Mutating a minibinder against a DUF2383 domain-containing protein

The target is a DUF2383 domain-containing protein from a Gammaproteobacteria bacterium.

Target sequence: MDTDMNWQEITDKLLKREWSAVETYQQVLHKAREELARNAEFQELATILSDHQQAASQLEARMQQPERRADGCFGGWGTWSKVVMGAASIFGDRVVLRALKAGEESGSKRYQEVLEATTAMPAELKPLFLDQLAKQQAHIRALDGLISRRLDLPIEPGT

Starting binder sequence: NDSDERREVLFNFLIRIIRRAAPNGDDDDPEDEEELEEIIRNLLDDMDDDELRDMLRAAQAAA

Nothing here has been measured: every structure and every outcome is a computed prediction.

1. What does I17M/L36H/D54E, one mutation in each binder helix, do to the starting design? Prediction: binding is about unchanged. Met17 adds target Gly86 and Ala87 to the Ile90 contact, and Glu54 forms a salt bridge with target Arg94. His36 trades target Thr79 for Trp77, Trp80 and a hydrogen bond to the Gly76 backbone. However, the binder resettles and its Leu14 leaves target Ala87 and Phe91, so gains and losses may cancel. The starting sequence remains the working design.

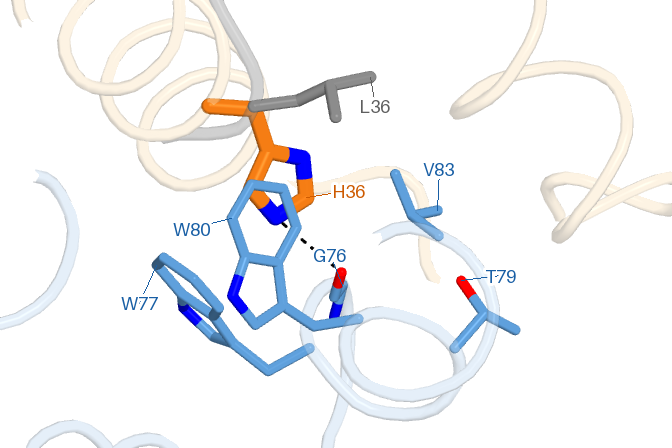
L36H near target Gly76, Trp77, Thr79 and Trp80, with the old side chain gray, the new one orange and target residues blue. Only one of the repeated predictions is pictured each time, with dashes for its possible hydrogen bonds; the discussion ignores those that don't recur across predictions.

2. How does I18V/G25N/L36H fare? Prediction: it performs on a par with the working design in silico and is not kept. His36 again finds target Gly76, Trp77 and Trp80. The shorter Val18 in the first helix keeps target Val83 but loses Lys82, while loop position 25 makes no lasting contact either way. The binder moves, apparently exchanging contacts for others of similar worth.

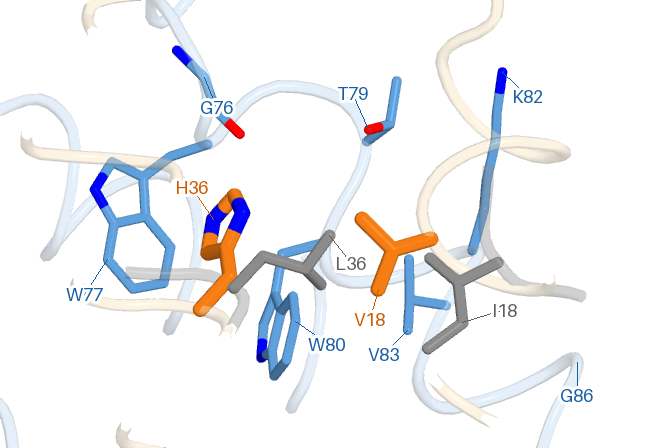
L36H and I18V with target Gly76, Trp77, Trp80, Lys82 and Val83.

3. What follows from E31I in the binder's second helix? Prediction: the mutation is expected to weaken binding. Glu31 forms a salt bridge with target Lys13, whereas isoleucine only grazes target Arg17 and Ser20, and the binder repositions. A hydrocarbon side chain cannot replace the charge pairing, which probably explains the loss.

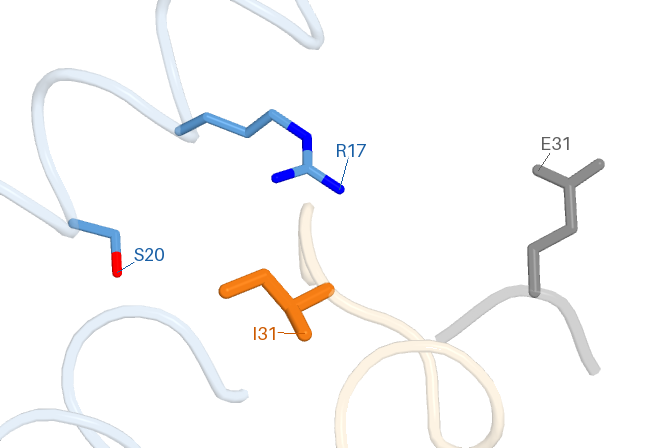
E31I beside target Arg17 and Ser20, with the old binder laid onto the new pose.

4. Does I39L, in the middle of the same helix, make a difference? Prediction: computed affinity holds about steady, and Ile39 stays. Isoleucine touches target Trp80, Val83, Ala102, Gly103 and Ser106. Leucine, branched farther from the backbone, keeps Trp80 and Val83 and exchanges the rest for Thr79. Either shape seems acceptable here.

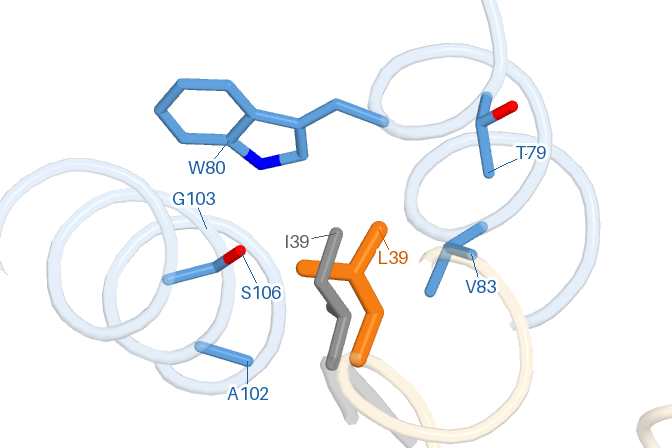
I39L among target Thr79, Trp80, Val83, Ala102 and Ser106.

5. What happens when D46R reverses a charge at the end of the second helix? Prediction: modelled affinity decreases sharply. Asp46 forms salt bridges with target Arg98 and Lys101. Arginine pairs with target Glu105 instead, but brings positive charge close to Lys101, and the binder moves. The basic pair on the target appears to call for an acidic partner.

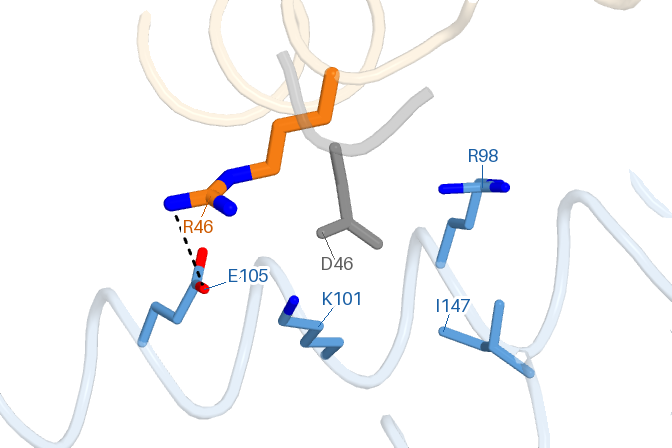
D46R with target Arg98, Lys101 and Glu105.

6. And N42R, one helical turn earlier? Prediction: this variant underperforms the working design in silico. Asn42 hydrogen-bonds to the backbone of target Ala102. Arginine gives up that bond for a salt bridge with target Glu105 and sits near the like-charged Lys109. Binder Glu38 also loses its hydrogen bond to target Ser106, so the new bridge probably costs more than it returns.

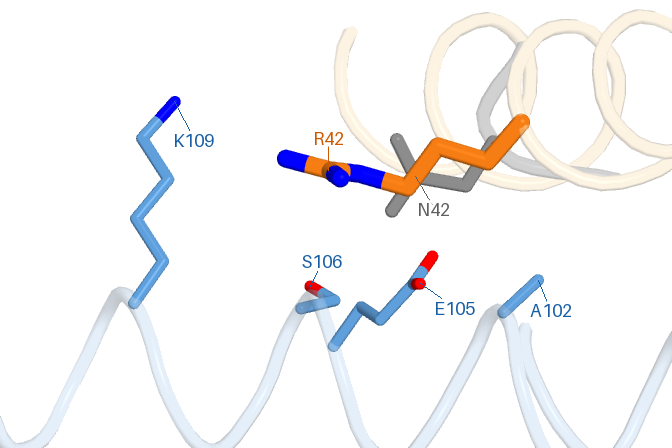
N42R with target Ala102, Glu105, Ser106 and Lys109.

7. How does an aromatic side chain, D46Y, suit position 46? Prediction: the binder is less likely to bind, by the model. Tyrosine lies against target Lys101 and hydrogen-bonds to Glu105, but the aspartate's salt bridges with target Arg98 and Lys101 disappear. Both replacements at this position lose those bridges, and tyrosine may do less harm than arginine because it adds no repulsion.

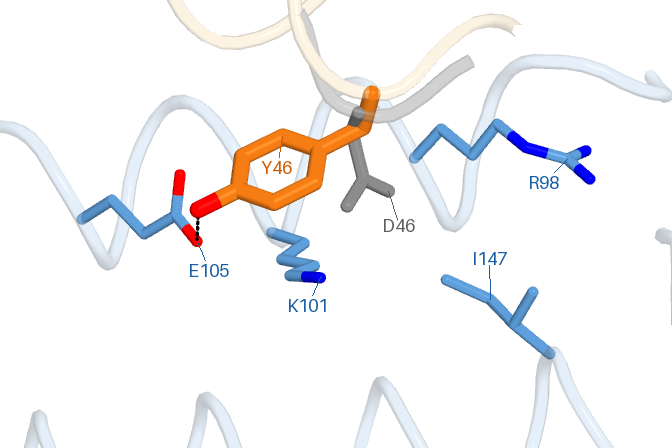
D46Y with target Arg98, Lys101 and Glu105.

8. What is the effect of N24R/E38N/E51S? Prediction: the mutations are expected to impair binding severely. Binder Glu38 had a hydrogen bond to target Ser106 and a salt bridge with Lys109, while Glu51 in the third helix paired with target Arg98. Neither replacement holds on to the target, nor does Arg24 in the binder's loop. Lost charge pairing is a plausible cause, though no single mutation can be blamed.

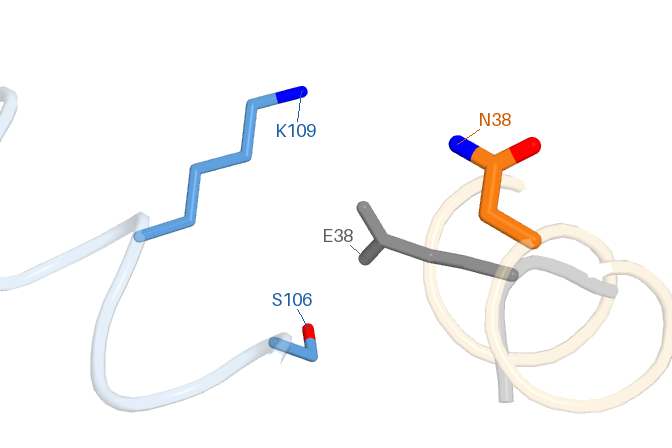
E38N beside target Ser106 and Lys109.

9. What about L14W/I17M/L36H? Prediction: the variant outperforms the working design in silico and takes its place. In the first helix, Leu14 touched target Ala87 and Phe91, and the broader Trp14 also reaches Val83 and Val95. Met17 sits on target Ala87 instead of Ile90, and His36 again bonds to the target's Gly76 backbone beside Trp77 and Trp80. Since I17M/L36H brought no gain alongside D54E, fuller hydrophobic coverage by tryptophan is a likely contributor, although L14W is not tested alone.

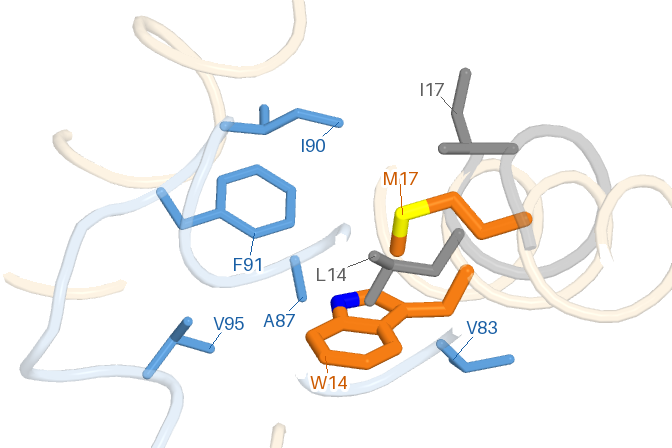
L14W and I17M with target Val83, Ala87, Ile90, Phe91 and Val95.

10. Does A62K, near the binder's C-terminus, matter? Prediction: binding stays much the same, and the mutation is not carried forward. Alanine only brushes target Ile90, while the longer lysine rests against it. The new charge finds no partner, and the added contact appears to be worth little.

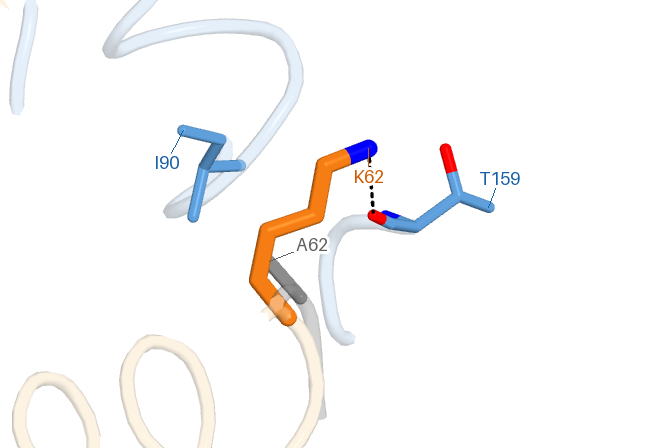
A62K near target Ile90 and Thr159.

11. How does the binder respond to F13H/A21V/A58D? Prediction: it is far less likely to bind, by the model. Previously, binder Phe13 covered target Ile90 and Phe91, Ala58 met Phe91, and Ala21 skimmed target Thr79, Lys82 and Val83. The variant cannot be placed reliably on the target, so its contacts are unknown. Polar histidine and charged aspartate may be ill suited to the hydrophobic patch, but their effects cannot be separated from that of Val21.

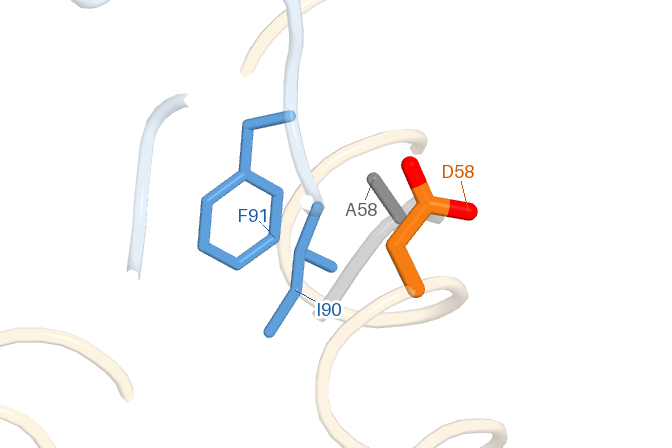
A58D with target Ile90 and Phe91.

12. What does M55Y do in the third helix? Prediction: computed affinity increases, and this becomes the working design. Tyrosine keeps methionine's contacts with target Phe91 and Val95, reaches Ile155 and hydrogen-bonds to Arg94. A ring tipped with a hydroxyl seems well matched to a place where hydrophobic surface meets a charged side chain. As the only mutation, it earns the credit.

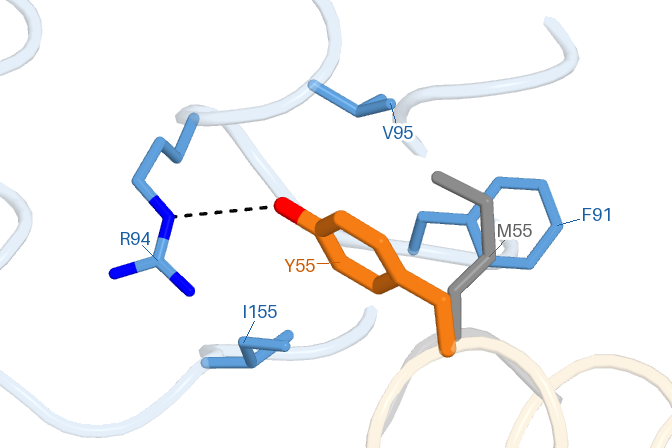
M55Y with target Phe91, Arg94, Val95 and Ile155.

13. Where does I18V/N24E/G25N lead? Prediction: the variant underperforms by a wide margin in silico. Val18 keeps target Val83 but exchanges Trp80 for Lys82, the binder moves, and its Glu31 loses the salt bridge with target Lys13. Binder positions 24 and 25 have no stable contacts before or after. I18V and G25N were tolerated in variant 2, so Glu24 or the changed surroundings may matter, but the contacts do not settle it.

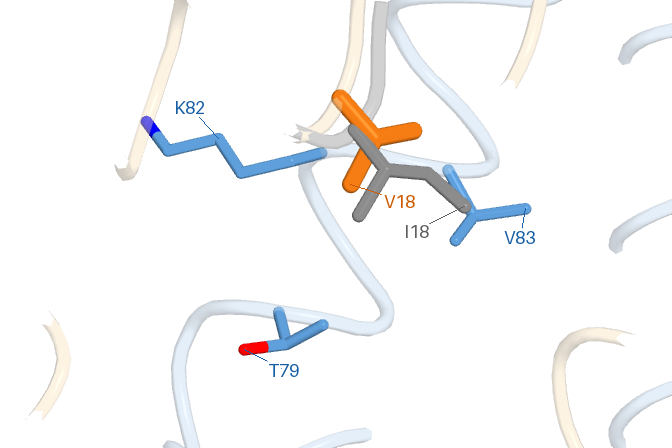
I18V with target Thr79, Lys82 and Val83, the old binder overlaid on the new pose.

14. What if I39A shortens the side chain at position 39? Prediction: modelled affinity hardly changes, and Ile39 is retained. Isoleucine now touches target Trp77, Trp80, Ala102, Gly103 and Ser106, of which alanine keeps only Ala102. New contacts nearby may compensate, as binder Ile40 meets target Trp80 and binder Glu35 hydrogen-bonds to target Trp77. A well-connected residue need not be indispensable.

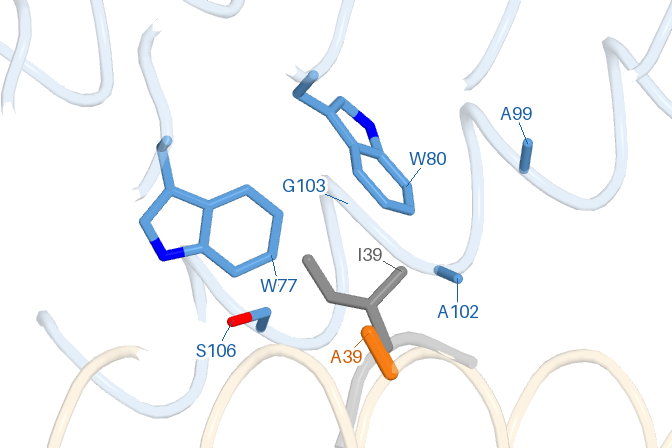
I39A among target Trp77, Trp80, Ala102, Gly103 and Ser106.

15. How does I39L behave in the present working design? Prediction: the variant is about as likely to bind, by the model, and is set aside. Leucine holds target Trp77 and Trp80 but lets go of Ala102, Gly103 and Ser106, while binder Trp14 gains target Trp80 and Val95. Position 39 again looks tolerant of different aliphatic shapes.

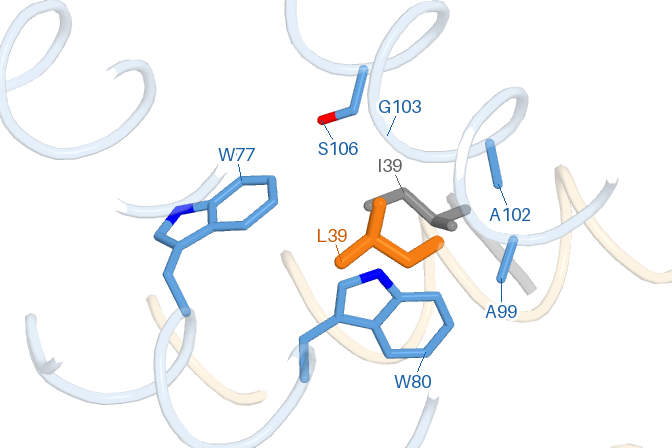
I39L among target Trp77, Trp80, Ala102, Gly103 and Ser106.

16. What comes of W14Y/D28H/E35Q? Prediction: the mutations are expected to weaken binding greatly. Tyr14 meets the same target residues as tryptophan: Val83, Ala87 and Phe91. In the binder's loop, His28 loses target Gly76, and neutral Gln35 touches target Arg17 without the former salt bridge. Binder Asp32 and His36 also lose their hydrogen bonds to the Gly76 backbone. Disruption of this polar network could explain the drop, though the smaller ring at 14 may contribute.

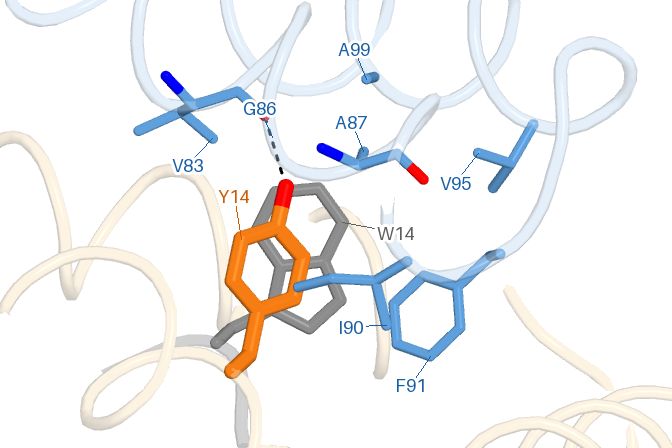
W14Y with target Val83, Ala87, Phe91 and Val95.

17. How does L43F in the second helix turn out? Prediction: computed affinity decreases steeply. Leucine nestles against target Arg98 and Ala99, whereas phenylalanine meets Arg98 and Ala102. Binder Glu38 also loses its hydrogen bond to target Ser106. The rigid ring may be too bulky for this spot, although such modest contact changes do not fully explain so large an effect.

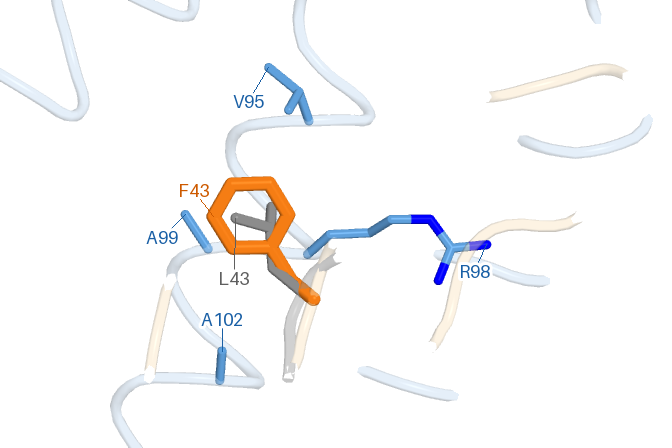
L43F with target Arg98, Ala99 and Ala102.

18. What does A21Y/D28F/D29L do at the end of the first helix and in the following loop? Prediction: it is expected to impair binding. Tyr21 lies against target Lys82, Val83 and Gly86, where alanine made only glancing contact. Phe28 keeps target Gly76, and Leu29 loses aspartate's faint contact with target Lys13. Binder Asp32 also loses its hydrogen bond to target Trp77. That loss and the removal of loop acids may outweigh the added packing.

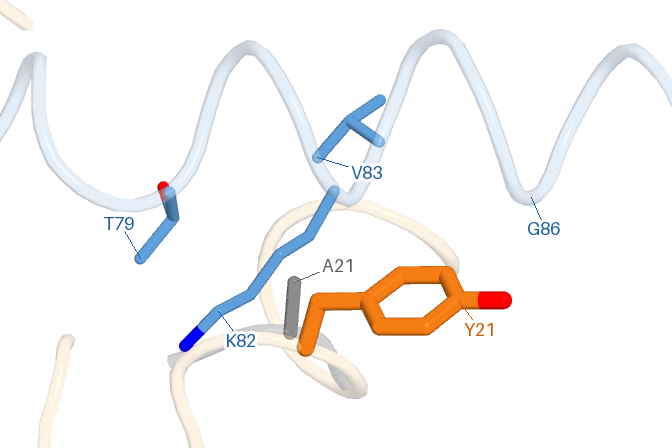
A21Y with target Thr79, Lys82, Val83 and Gly86.

19. How does I18V/E35D/H36Y compare with the working design? Prediction: it underperforms in silico. Asp35 keeps the salt bridge with target Arg17 and adds Arg110, but leaves Trp77. Val18 loses target Trp80. Tyr36 rests on target Thr79 and Trp80 without histidine's hydrogen bond to Gly76, and binder Asp28 and Asp32 also part from that glycine. A looser hold on this target loop is a reasonable explanation, with each mutation's share unknown.

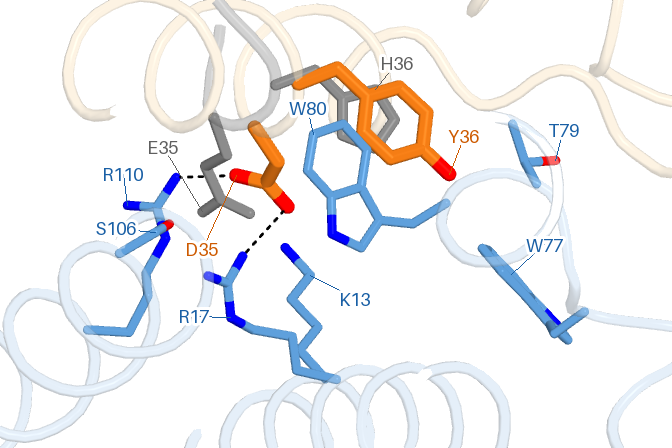
E35D and H36Y with target Arg17, Trp77, Thr79, Trp80 and Arg110.

The best design overall is variant 12, which carries L14W/I17M/L36H/M55Y. It outperforms the starting design in silico, and its interface is modelled with confidence.

Final binder sequence: NDSDERREVLFNFWIRMIRRAAPNGDDDDPEDEEEHEEIIRNLLDDMDDDELRDYLRAAQAAA

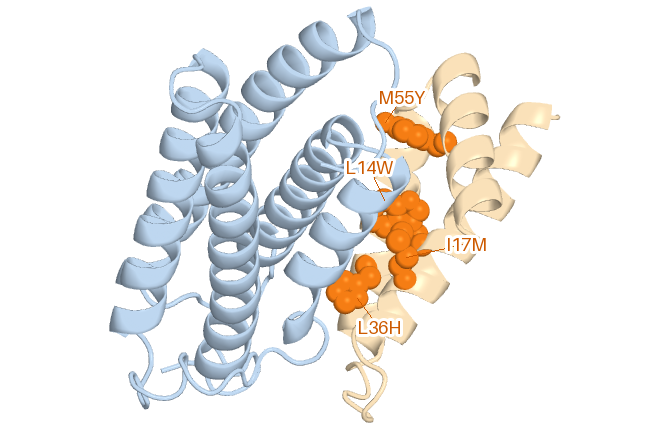
The whole final complex, with the target pale blue, the binder pale orange and side chains that differ from the start as orange spheres.

The predictions favor a binder that covers the target's hydrophobic Val83, Ala87, Ile90, Phe91 and Val95 with aromatic side chains. Binder Phe13, Trp14 and Tyr55 do this, with a small nonpolar Ala58 alongside. Tyr55, which also bonds to target Arg94, is the one gain traced to a single mutation. At the target's Gly76 and Trp77 loop, the favored design offers hydrogen bonds from Asp32 and His36, although His36 comes with a gain only in combination with Trp14 and Met17.

They also favor acids facing the target's basic residues, most clearly binder Asp46 opposite Arg98 and Lys101, and binder Glu31 opposite Lys13. Combined mutations suggest the same for binder Glu35, Glu38 and Glu51. Leucine is preferred at binder position 43 and asparagine at 42, while 39 and 62 tolerate the changes tried. By the model, the things to avoid are removing or reversing the paired acids, placing arginine at 42 or phenylalanine at 43, and probably putting polar groups against target Ile90 and Phe91.